The binder covered a largely hydrophobic, cysteine-rich surface on mouse placenta-specific gene 8 protein, formed by helical segments and the loops beside them.

The target sequence was: MAQAPTVIVTQPGFVRAPQNSNWQTSLCDCFSDCGVCLCGTFCFTCLGCQVAADMNECCLCGTTVAMRTLYRTRYGIPGSICDDYMVTLFCPVCSVCQLKRDINRRRAMNAF

The starting design, an 83-residue minibinder, was: SLSLKEQIEIIREIIKELQRIVRENDYKYKDKMLYMLDSFSSFLDILEEAVDKGDDEEIISQKLSNIVQVLMMIILKIEEQQN

Predicted structure:
Amino acid sequence: MAQAPTVIVTQPGFVRAPQNSNWQTSLCDCFSDCGVCLCGTFCFTCLGCQVAADMNECCLCGTTVAMRTLYRTRYGIPGSICDDYMVTLFCPVCSVCQLKRDINRRRAMNAF
Amino acid sequence: SLSLKEQIEIIREIIKELQRIVRENDYKYKDKMLYMLDSFSSFLDILEEAVDKGDDEEIISQKLSNIVQVLMMIILKIEEQQN
């Protein structure tokens, strides 16, 4: 019955990350943006270039573990270099797609 | 190891089976799943033609790997809905 939303507390008393400090979509959440997913499948290096361009880095850097780690630390997303390495090794399409979805969502929230 | 055509046929059979499973059930994202599976089936036709033309096998293999990666994501989303 009660459809009470989660209490939204703006500006708590101590410094907080200004946005959600986690990934905006899960690693394997391909249906949250089918266009990104299809681009990652059919045009993987193109999607990588888009990520690199969004991050003001060289075109070839968008698919690398370095890009994933840079992005995570820039936005305070929890994780480790070892996790970043494993994700980019075992599912590079997952990694680049998650990055692009996260950028798109943060841009829509004026947080990118 | 398997030839590119053998890899394509294995992936085609996986897509067919996933299409059947998704069509026979009322999964969340059913229409999006079928759209992506149909897109992958069409892409496999393009890749098979590329093999017949003698195109760069490393590039073809990389695109097959990309399809497999996304098929794994679809399978995981299906498994989430069965438990």
């Amino acid at each position: 019955m009660a459809q009470a939303p989660t209490v939204i507390v703006t500006q708590p008393g101590f410094v907080r990350a200004p946005q959600n400090s986690n990934w905006q979509t899960s690693l394997c959440d391909c249906f949250s943006d089918c266009g990104v997913c299809l681009c990652g499948t059919f045009c993987f290096t193109c999607l990588g270039c888009q990520v690199a361009a969004d991050m003001n880095e060289c075109c070839l850097c968008g698919t690398t573990v370095a890009m994933r780690t840079l992005y995570r630390t820039r936005y305070g997303i929890p994780g480790s270099i070892c996790d970043d390495y494993m994700v980019t090794l075992f599912c590079p399409v997952c990694s680049v797609c998650q990055l692009k979805r996260d950028i798109n969502r943060r841009r829509a929230m004026n947080a990118f | 190891s398997l030839s590119l055509k053998e890899q394509i046929e294995i992936i085609r059979e996986i897509i067919k089976e996933l299409q059947r499973i998704v069509r026979e059930n009322d999964y969340k994202y059913k229409d999006k799943m079928l759209y992506m599976l149909d897109s992958f089936s069409s892409f496999l036709d393009i890749l098979e033609e590329a093999v017949d033309k003698g195109d760069d096998e490393e590039i073809i293999s990389q695109k097959l790997s990309n399809i497999v990666q996304v098929l794994m994501m679809i399978i995981l989303k299906i498994e989430e809905q069965q438990n």

The binder's second helix lay against target Phe31, Leu38 and Phe42, while its third helix reached target Cys28, Thr41 and the stretch from Cys91 to Cys94. All structures and binding outcomes described here were computed, not measured. Each candidate was made by mutating the template, meaning the best binder obtained up to that point.

## Candidate 1

Binder Phe43, which rested on target Phe42, was changed to Tyr, and Glu58, which had no stable target contact, to Ala. Predicted affinity decreased sharply relative to the template, and no reliable binding mode emerged. The added hydroxyl may have suited the nonpolar contact poorly, although the two mutations were not separated.

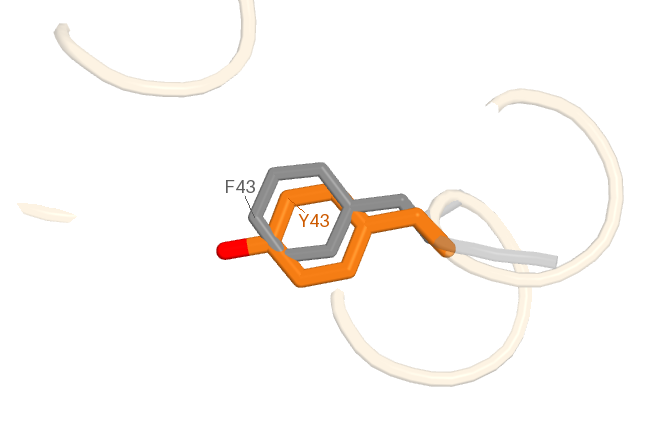
Phe43 to Tyr, with the old binder overlaid on the new pose, the old side chain gray and the new one orange; target residues, blue elsewhere, are too distant to appear. These views use one predicted model apiece and draw its polar contacts as dashes; a bond that most other predictions lack is treated as absent in the text.

## Candidate 2

Ser1 to Pro altered a binder residue with no lasting target contact, and Tyr35 to Phe one that lay against target Leu38. The pair was predicted to reduce affinity. Phe35 still met Leu38, but binder Ile74 lost its contact with target Phe31, and Lys77 its salt bridge to target Asp29. Neither mutation readily explained these distant losses.

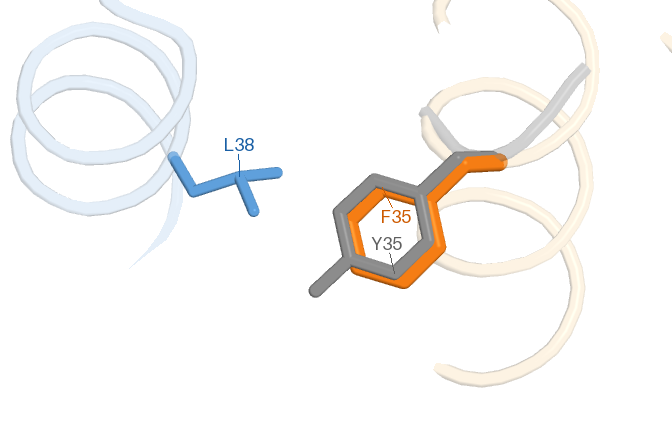
Tyr35 to Phe, beside target Leu38.

## Candidate 3

Binder Lys63 and Lys77 both became Leu. The former had hydrogen-bonded to the backbone of target Phe42, and the latter had engaged target Asp29 and Phe31. In silico, affinity declined steeply, and the binder could not be placed with confidence. A leucine side chain forms neither hydrogen bonds nor salt bridges, so a polar anchor may have been lost.

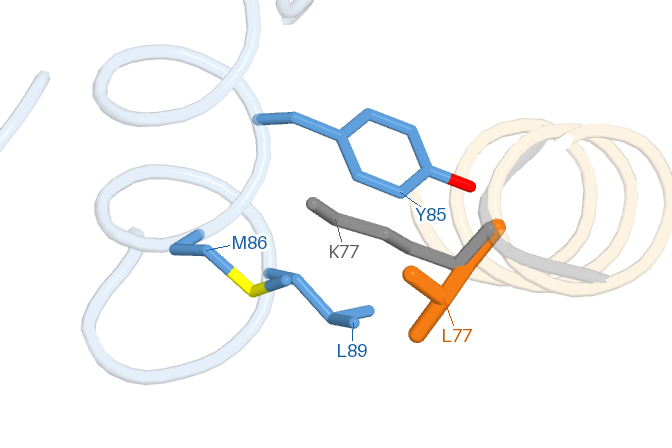
Lys77 to Leu near target Tyr85, Met86 and Leu89, with the old binder overlaid on the new pose.

## Candidate 4

Tyr35 to Met and Lys77 to Val replaced the binder's ring on target Leu38 and its link to target Asp29 and Phe31. Computed affinity fell below that of the template. Met35 only grazed Leu38, while Val77 kept Phe31 without the salt bridge. These losses probably outweighed a new contact between binder Val70 and target Thr41.

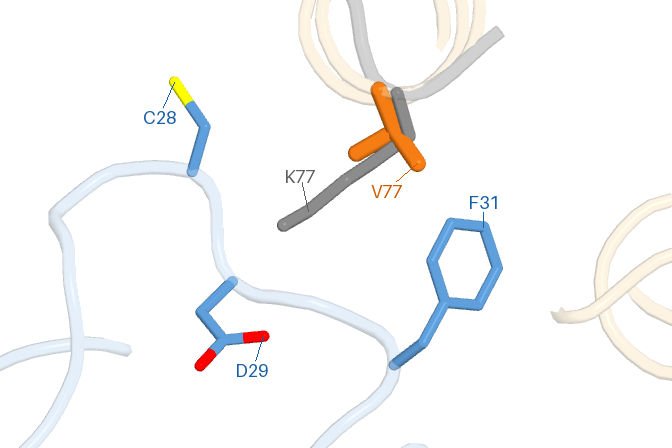
Lys77 to Val, with target Cys28, Asp29 and Phe31.

## Candidate 5

Phe43 to Val and Ile74 to Tyr changed binder residues that touched target Phe42 and Phe31, respectively. The combination was modelled as strongly affinity-reducing and gave no dependable complex. Valine may have been too short to reach Phe42, or tyrosine too bulky beside Phe31.

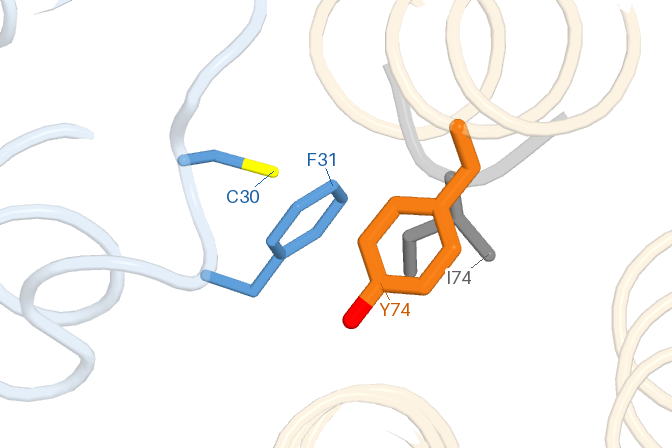
Ile74 to Tyr, with target Cys30 and Phe31.

## Candidate 6

The binder received Lys32 to Tyr, Phe40 to Thr and Lys63 to Thr. The lysines had hydrogen-bonded to the target backbone at Phe31 and Phe42, and Phe40 had covered target Thr41 and Phe42. Predicted affinity declined greatly, with the binding mode left uncertain. Removing both amines along with an aromatic ring plausibly cost too much, though no single mutation could be blamed.

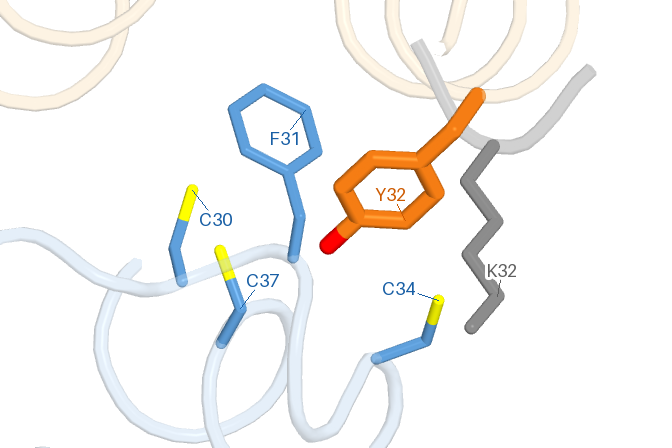
Lys32 to Tyr, with target Cys30, Phe31, Cys34 and Cys37.

## Candidate 7

Tyr35 to Glu, Ser39 to Thr and Met73 to Trp were combined. Binder Tyr35 had touched target Leu38, Ser39 had brushed Leu38 and Phe42, and Met73 had sat among target Cys28, Cys30 and Cys94. Modelled affinity decreased markedly, and no convincing pose remained. A charge beside leucine and a large indole among the cysteines were both possible causes.

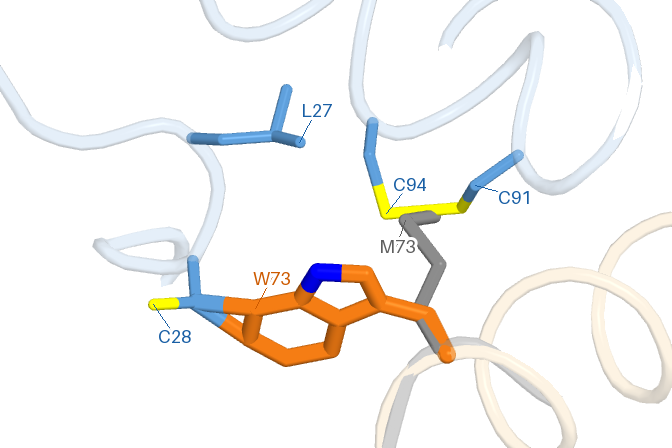
Met73 to Trp near target Leu27, Cys28, Cys91 and Cys94, with the old binder overlaid on the new pose.

## Candidate 8

Binder Asn66, hydrogen-bonded to the backbone of target Thr41, became Gln. Met73, on the target cysteines, became Leu, and Lys77, paired with target Asp29, became Arg. Together they were predicted to reduce affinity severely, leaving the interface unresolved. Although each mutation was conservative, hydrogen bonds depend on geometry, and the extra methylene of glutamine may have misplaced the amide.

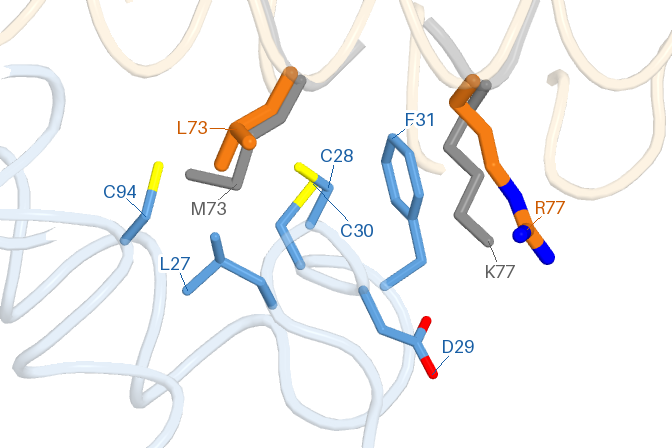
Met73 to Leu and Lys77 to Arg, with target Leu27 through Phe31 and Cys94.

## Candidate 9

The mutations were Gln69 to Ile, Val70 to Thr and Lys77 to Tyr. Binder Gln69 had lain along target Cys91, Pro92 and Val93, bonding to the Val93 backbone; Val70 had touched target Cys37, and Lys77 target Asp29 and Phe31. In silico, affinity was about on par with the template, which was retained.

Ile69 and Tyr77 preserved the packing without the polar interactions, and Thr70 formed a hydrogen bond to target Thr41. Contacts along the second helix also shifted around target Leu38. The gains may have roughly balanced the losses.

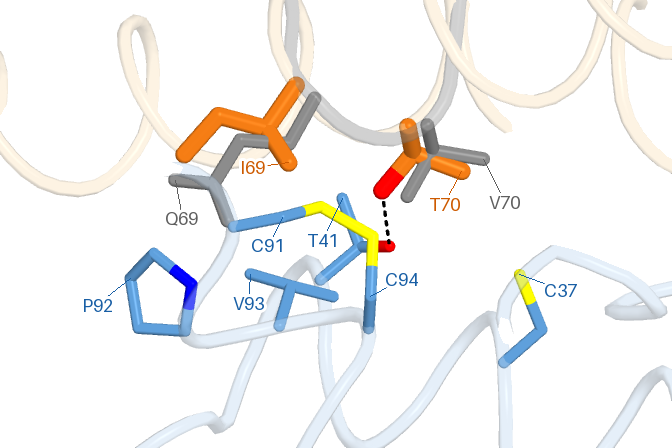
Gln69 to Ile and Val70 to Thr, with target Cys37, Thr41 and Cys91 through Cys94.

## Candidate 10

Binder Tyr29 and Phe43, which lay on target Phe31 and Phe42 respectively, both became Trp. Predicted affinity approximately matched the template, so neither mutation was kept. Trp29 stayed on Phe31, and Trp43 spread across target Leu38, Thr41 and Phe42. Binder Leu47, Lys63 and Ile67 gained packing against Phe42 as Phe40 lost it. The site thus seemed to accept a larger aromatic without rewarding it.

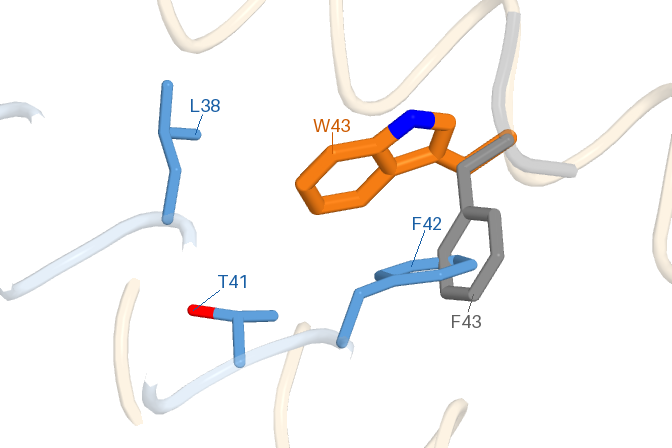
Phe43 to Trp, with target Leu38, Thr41 and Phe42.

## Candidate 11

Tyr29 to Asn, Leu76 to Met and Gln82 to Asn were introduced together. Binder Tyr29 had contacted target Phe31 from a loop, Leu76 had scarcely reached target Cys28, and Gln82 had no consistent partner. The set was predicted to enhance affinity and became the template. Asn29 maintained the Phe31 contact, Asn82 remained free, and Met76 settled against Cys28. Methionine's longer, flexible side chain offered a likely explanation, although its effect was not isolated.

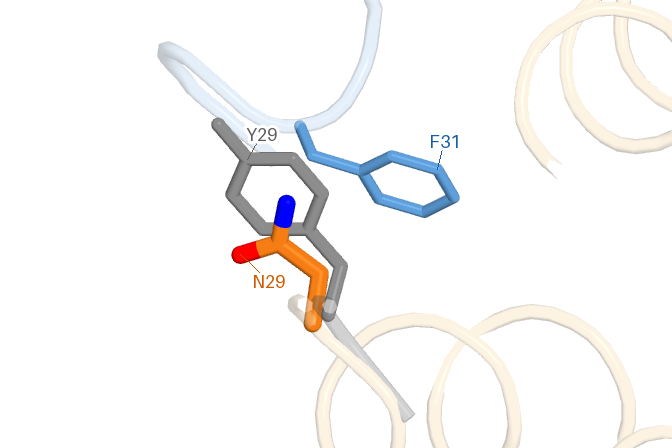
Tyr29 to Asn, beside target Phe31.

## Candidate 12

Met73 to Val and Lys77 to Leu followed. Binder Met73 had contacted target Cys28, Cys30 and Cys94, while Lys77 by now touched only target Phe31. Computed affinity improved over the template, and both mutations were carried forward. Val73 retained only Cys28, Leu77 stayed on Phe31, and binder Met36 gained target Leu38. A compact residue at 73 may have let the helices seat better, or leucine may have suited the aromatic ring.

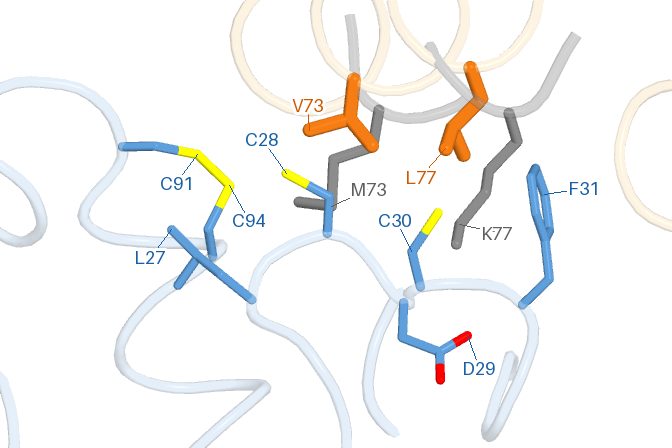
Met73 to Val and Lys77 to Leu, with target Leu27 through Phe31, Cys91 and Cys94.

## Candidate 13

Binder Ile67, in marginal contact with target Thr41, became Val, and Leu77, on target Phe31, reverted to Lys. Predicted affinity increased, making this candidate the template. Val67 remained marginal, whereas Lys77 lay across target Cys28 and Phe31. Binder Met36 and Val73 gained target Cys30, while Met36 left target Leu38 and Ile74 loosened from Phe31. The binder may have settled closer to the cysteines, with lysine contributing through its aliphatic stem, since no salt bridge returned.

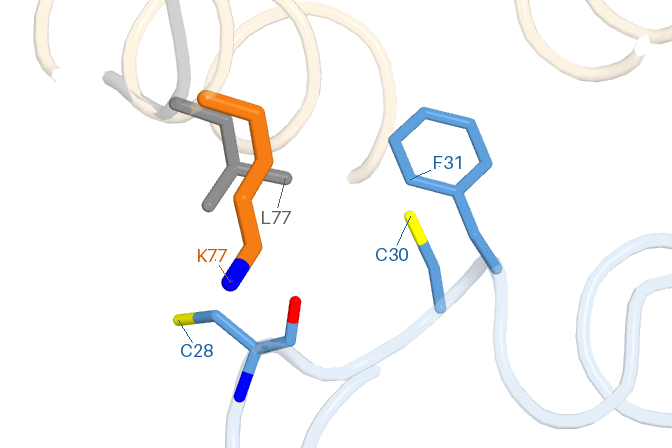
Leu77 to Lys, with target Cys28, Cys30 and Phe31.

## Candidate 14

Met36 to Leu was paired with Gln69 to Tyr. Binder Met36 had nestled among target Cys30, Phe31, Cys34 and Cys37, and Gln69 had bonded to the backbone of target Val93. The pair was computed to reduce affinity greatly, and no trustworthy pose was found. Branched leucine may have fitted poorly where methionine could bend. Because the Gln69 hydrogen bond had been dispensable in candidate 9, tyrosine's bulk was another suspect.

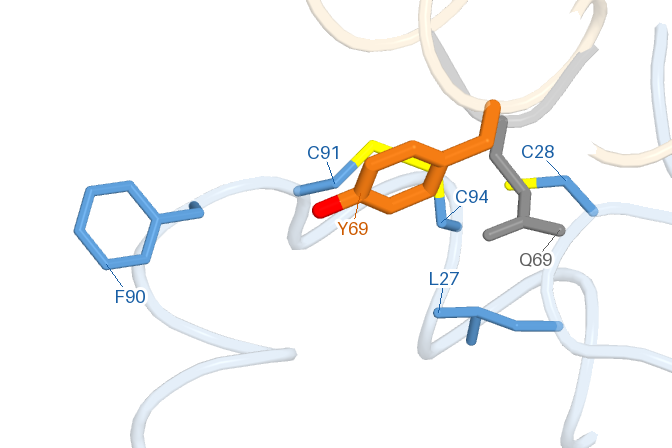
Gln69 to Tyr near target Leu27, Cys28, Phe90, Cys91 and Cys94, with the old binder overlaid on the new pose.

## Candidate 15

Tyr27 to Phe accompanied two reversions, Asn29 to Tyr and Val73 to Met. Binder Tyr27 had lacked a stable contact, Asn29 had touched target Phe31, and Val73 target Cys28 and Cys30. In silico, affinity declined far below the template.

Met73 extended to target Val93 and Cys94, and binder Lys77 regained its salt bridge to target Asp29 but left Cys28. Binder Ile74 recovered target Phe31, while Ser39 lost target Phe42. The longer residue at 73 may have shifted the helices unfavorably, though Tyr29, still on Phe31, or Phe27 could also have contributed.

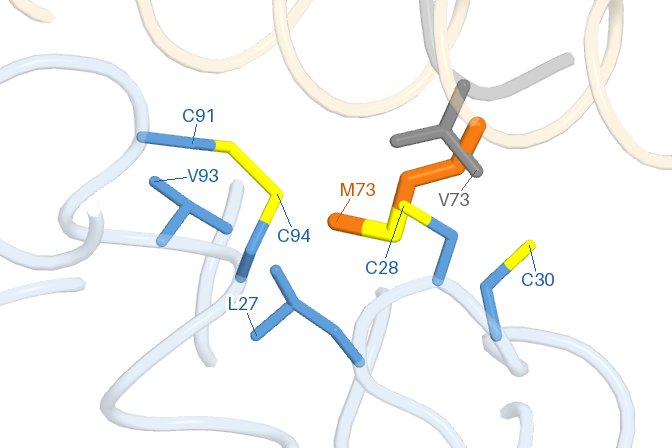
Val73 to Met, with target Leu27, Cys28, Cys30, Cys91, Val93 and Cys94.

## Candidate 16

Leucine replaced binder Phe40, which had spanned target Leu38, Thr41 and Phe42, and Val73, which had met target Cys28 and Cys30. Modelled affinity decreased substantially. Leu40 made only glancing contacts, and Leu73 reached target Cys94. Despite some new packing elsewhere, binder Ser39 again lost target Phe42, and Lys77 target Cys28. The repetition suggested a cost of enlarging position 73, probably compounded by the missing ring.

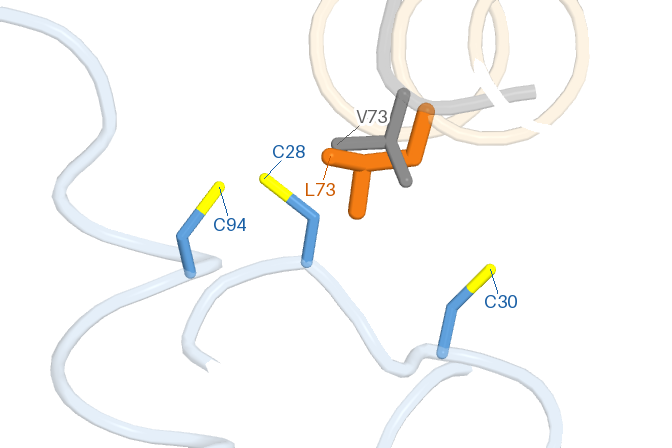
Val73 to Leu, with target Cys28, Cys30 and Cys94.

## Candidate 17

Met33 to Val and Lys63 to Trp altered a binder contact with target Phe31 and the hydrogen bond to target Phe42. The variant was predicted to be strongly affinity-reducing, and its placement was unreliable. Loss of the lysine amine was again a plausible cause, as was the shorter reach of valine.

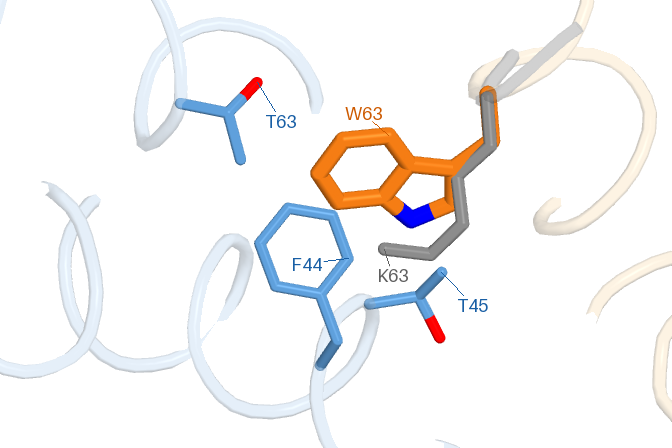
Lys63 to Trp near target Phe44, Thr45 and Thr63, with the old binder overlaid on the new pose.

## Candidate 18

Valine replaced binder Lys63, the hydrogen-bond donor to target Phe42, and Ile74, which only skimmed target Phe31. Computed affinity declined steeply, without a well-defined complex. Since Ile74 had made so little contact, Lys63 was the likelier source of the loss.

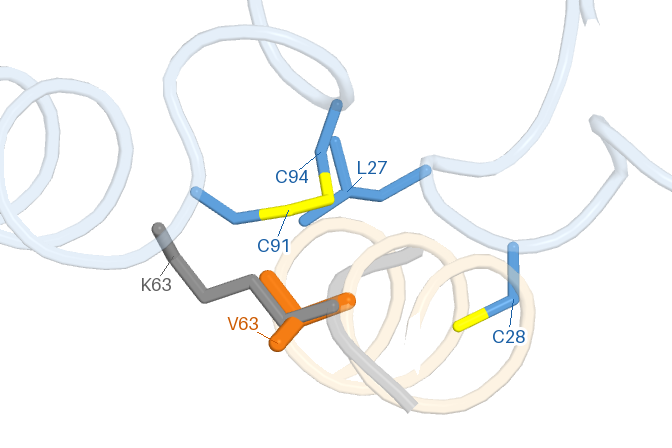
Lys63 to Val near target Leu27, Cys28, Cys91 and Cys94, with the old binder overlaid on the new pose.

## The resulting design

Candidate 13 was the best design overall, with predicted binding far stronger than at the start. It carried Tyr29 to Asn, Ile67 to Val, Met73 to Val, Leu76 to Met and Gln82 to Asn, and its interface was modelled with confidence.

Its sequence was: SLSLKEQIEIIREIIKELQRIVRENDYKNKDKMLYMLDSFSSFLDILEEAVDKGDDEEIISQKLSNVVQVLMVIIMKIEEQNN

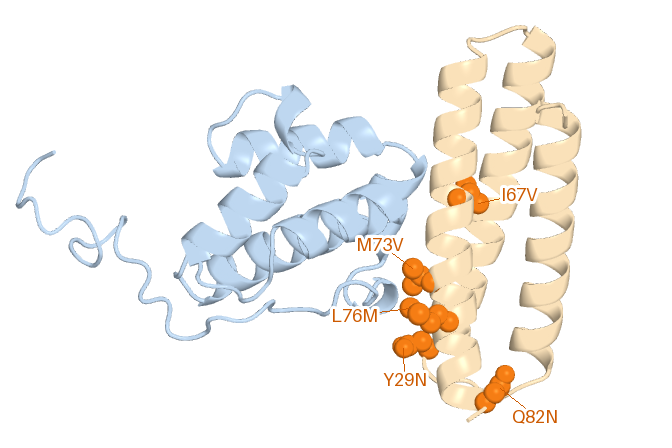
The final complex, with the target pale blue, the binder pale orange and side chains that differ from the start as orange spheres.

Because mutations always came in groups, the preferences of individual positions remained inferences. The predictions favored a hydrophobic face on the binder's second helix, with flexible Met33 and Met36 around target Phe31 and aromatic rings at 40 and 43 against target Phe42. Tyr35 suited target Leu38. On the third helix, they favored compact Val73 beside target Cys28 and Cys30, with the longer Met76 and Lys77 also reaching Cys28. A salt bridge to target Asp29 was not required.

The favored designs also held the target backbone through polar side chains, with binder Lys32 bonding to Phe31, Lys63 to Phe42, Asn66 to Thr41 and Gln69 to Val93. The evidence was strongest for Lys63, as every candidate that replaced it lost a reliable pose. The predictions therefore argued against removing that lysine, shrinking the aromatics at 40 and 43, adding a hydroxyl at 43, or enlarging Val73, even where a longer side chain touched more of the target.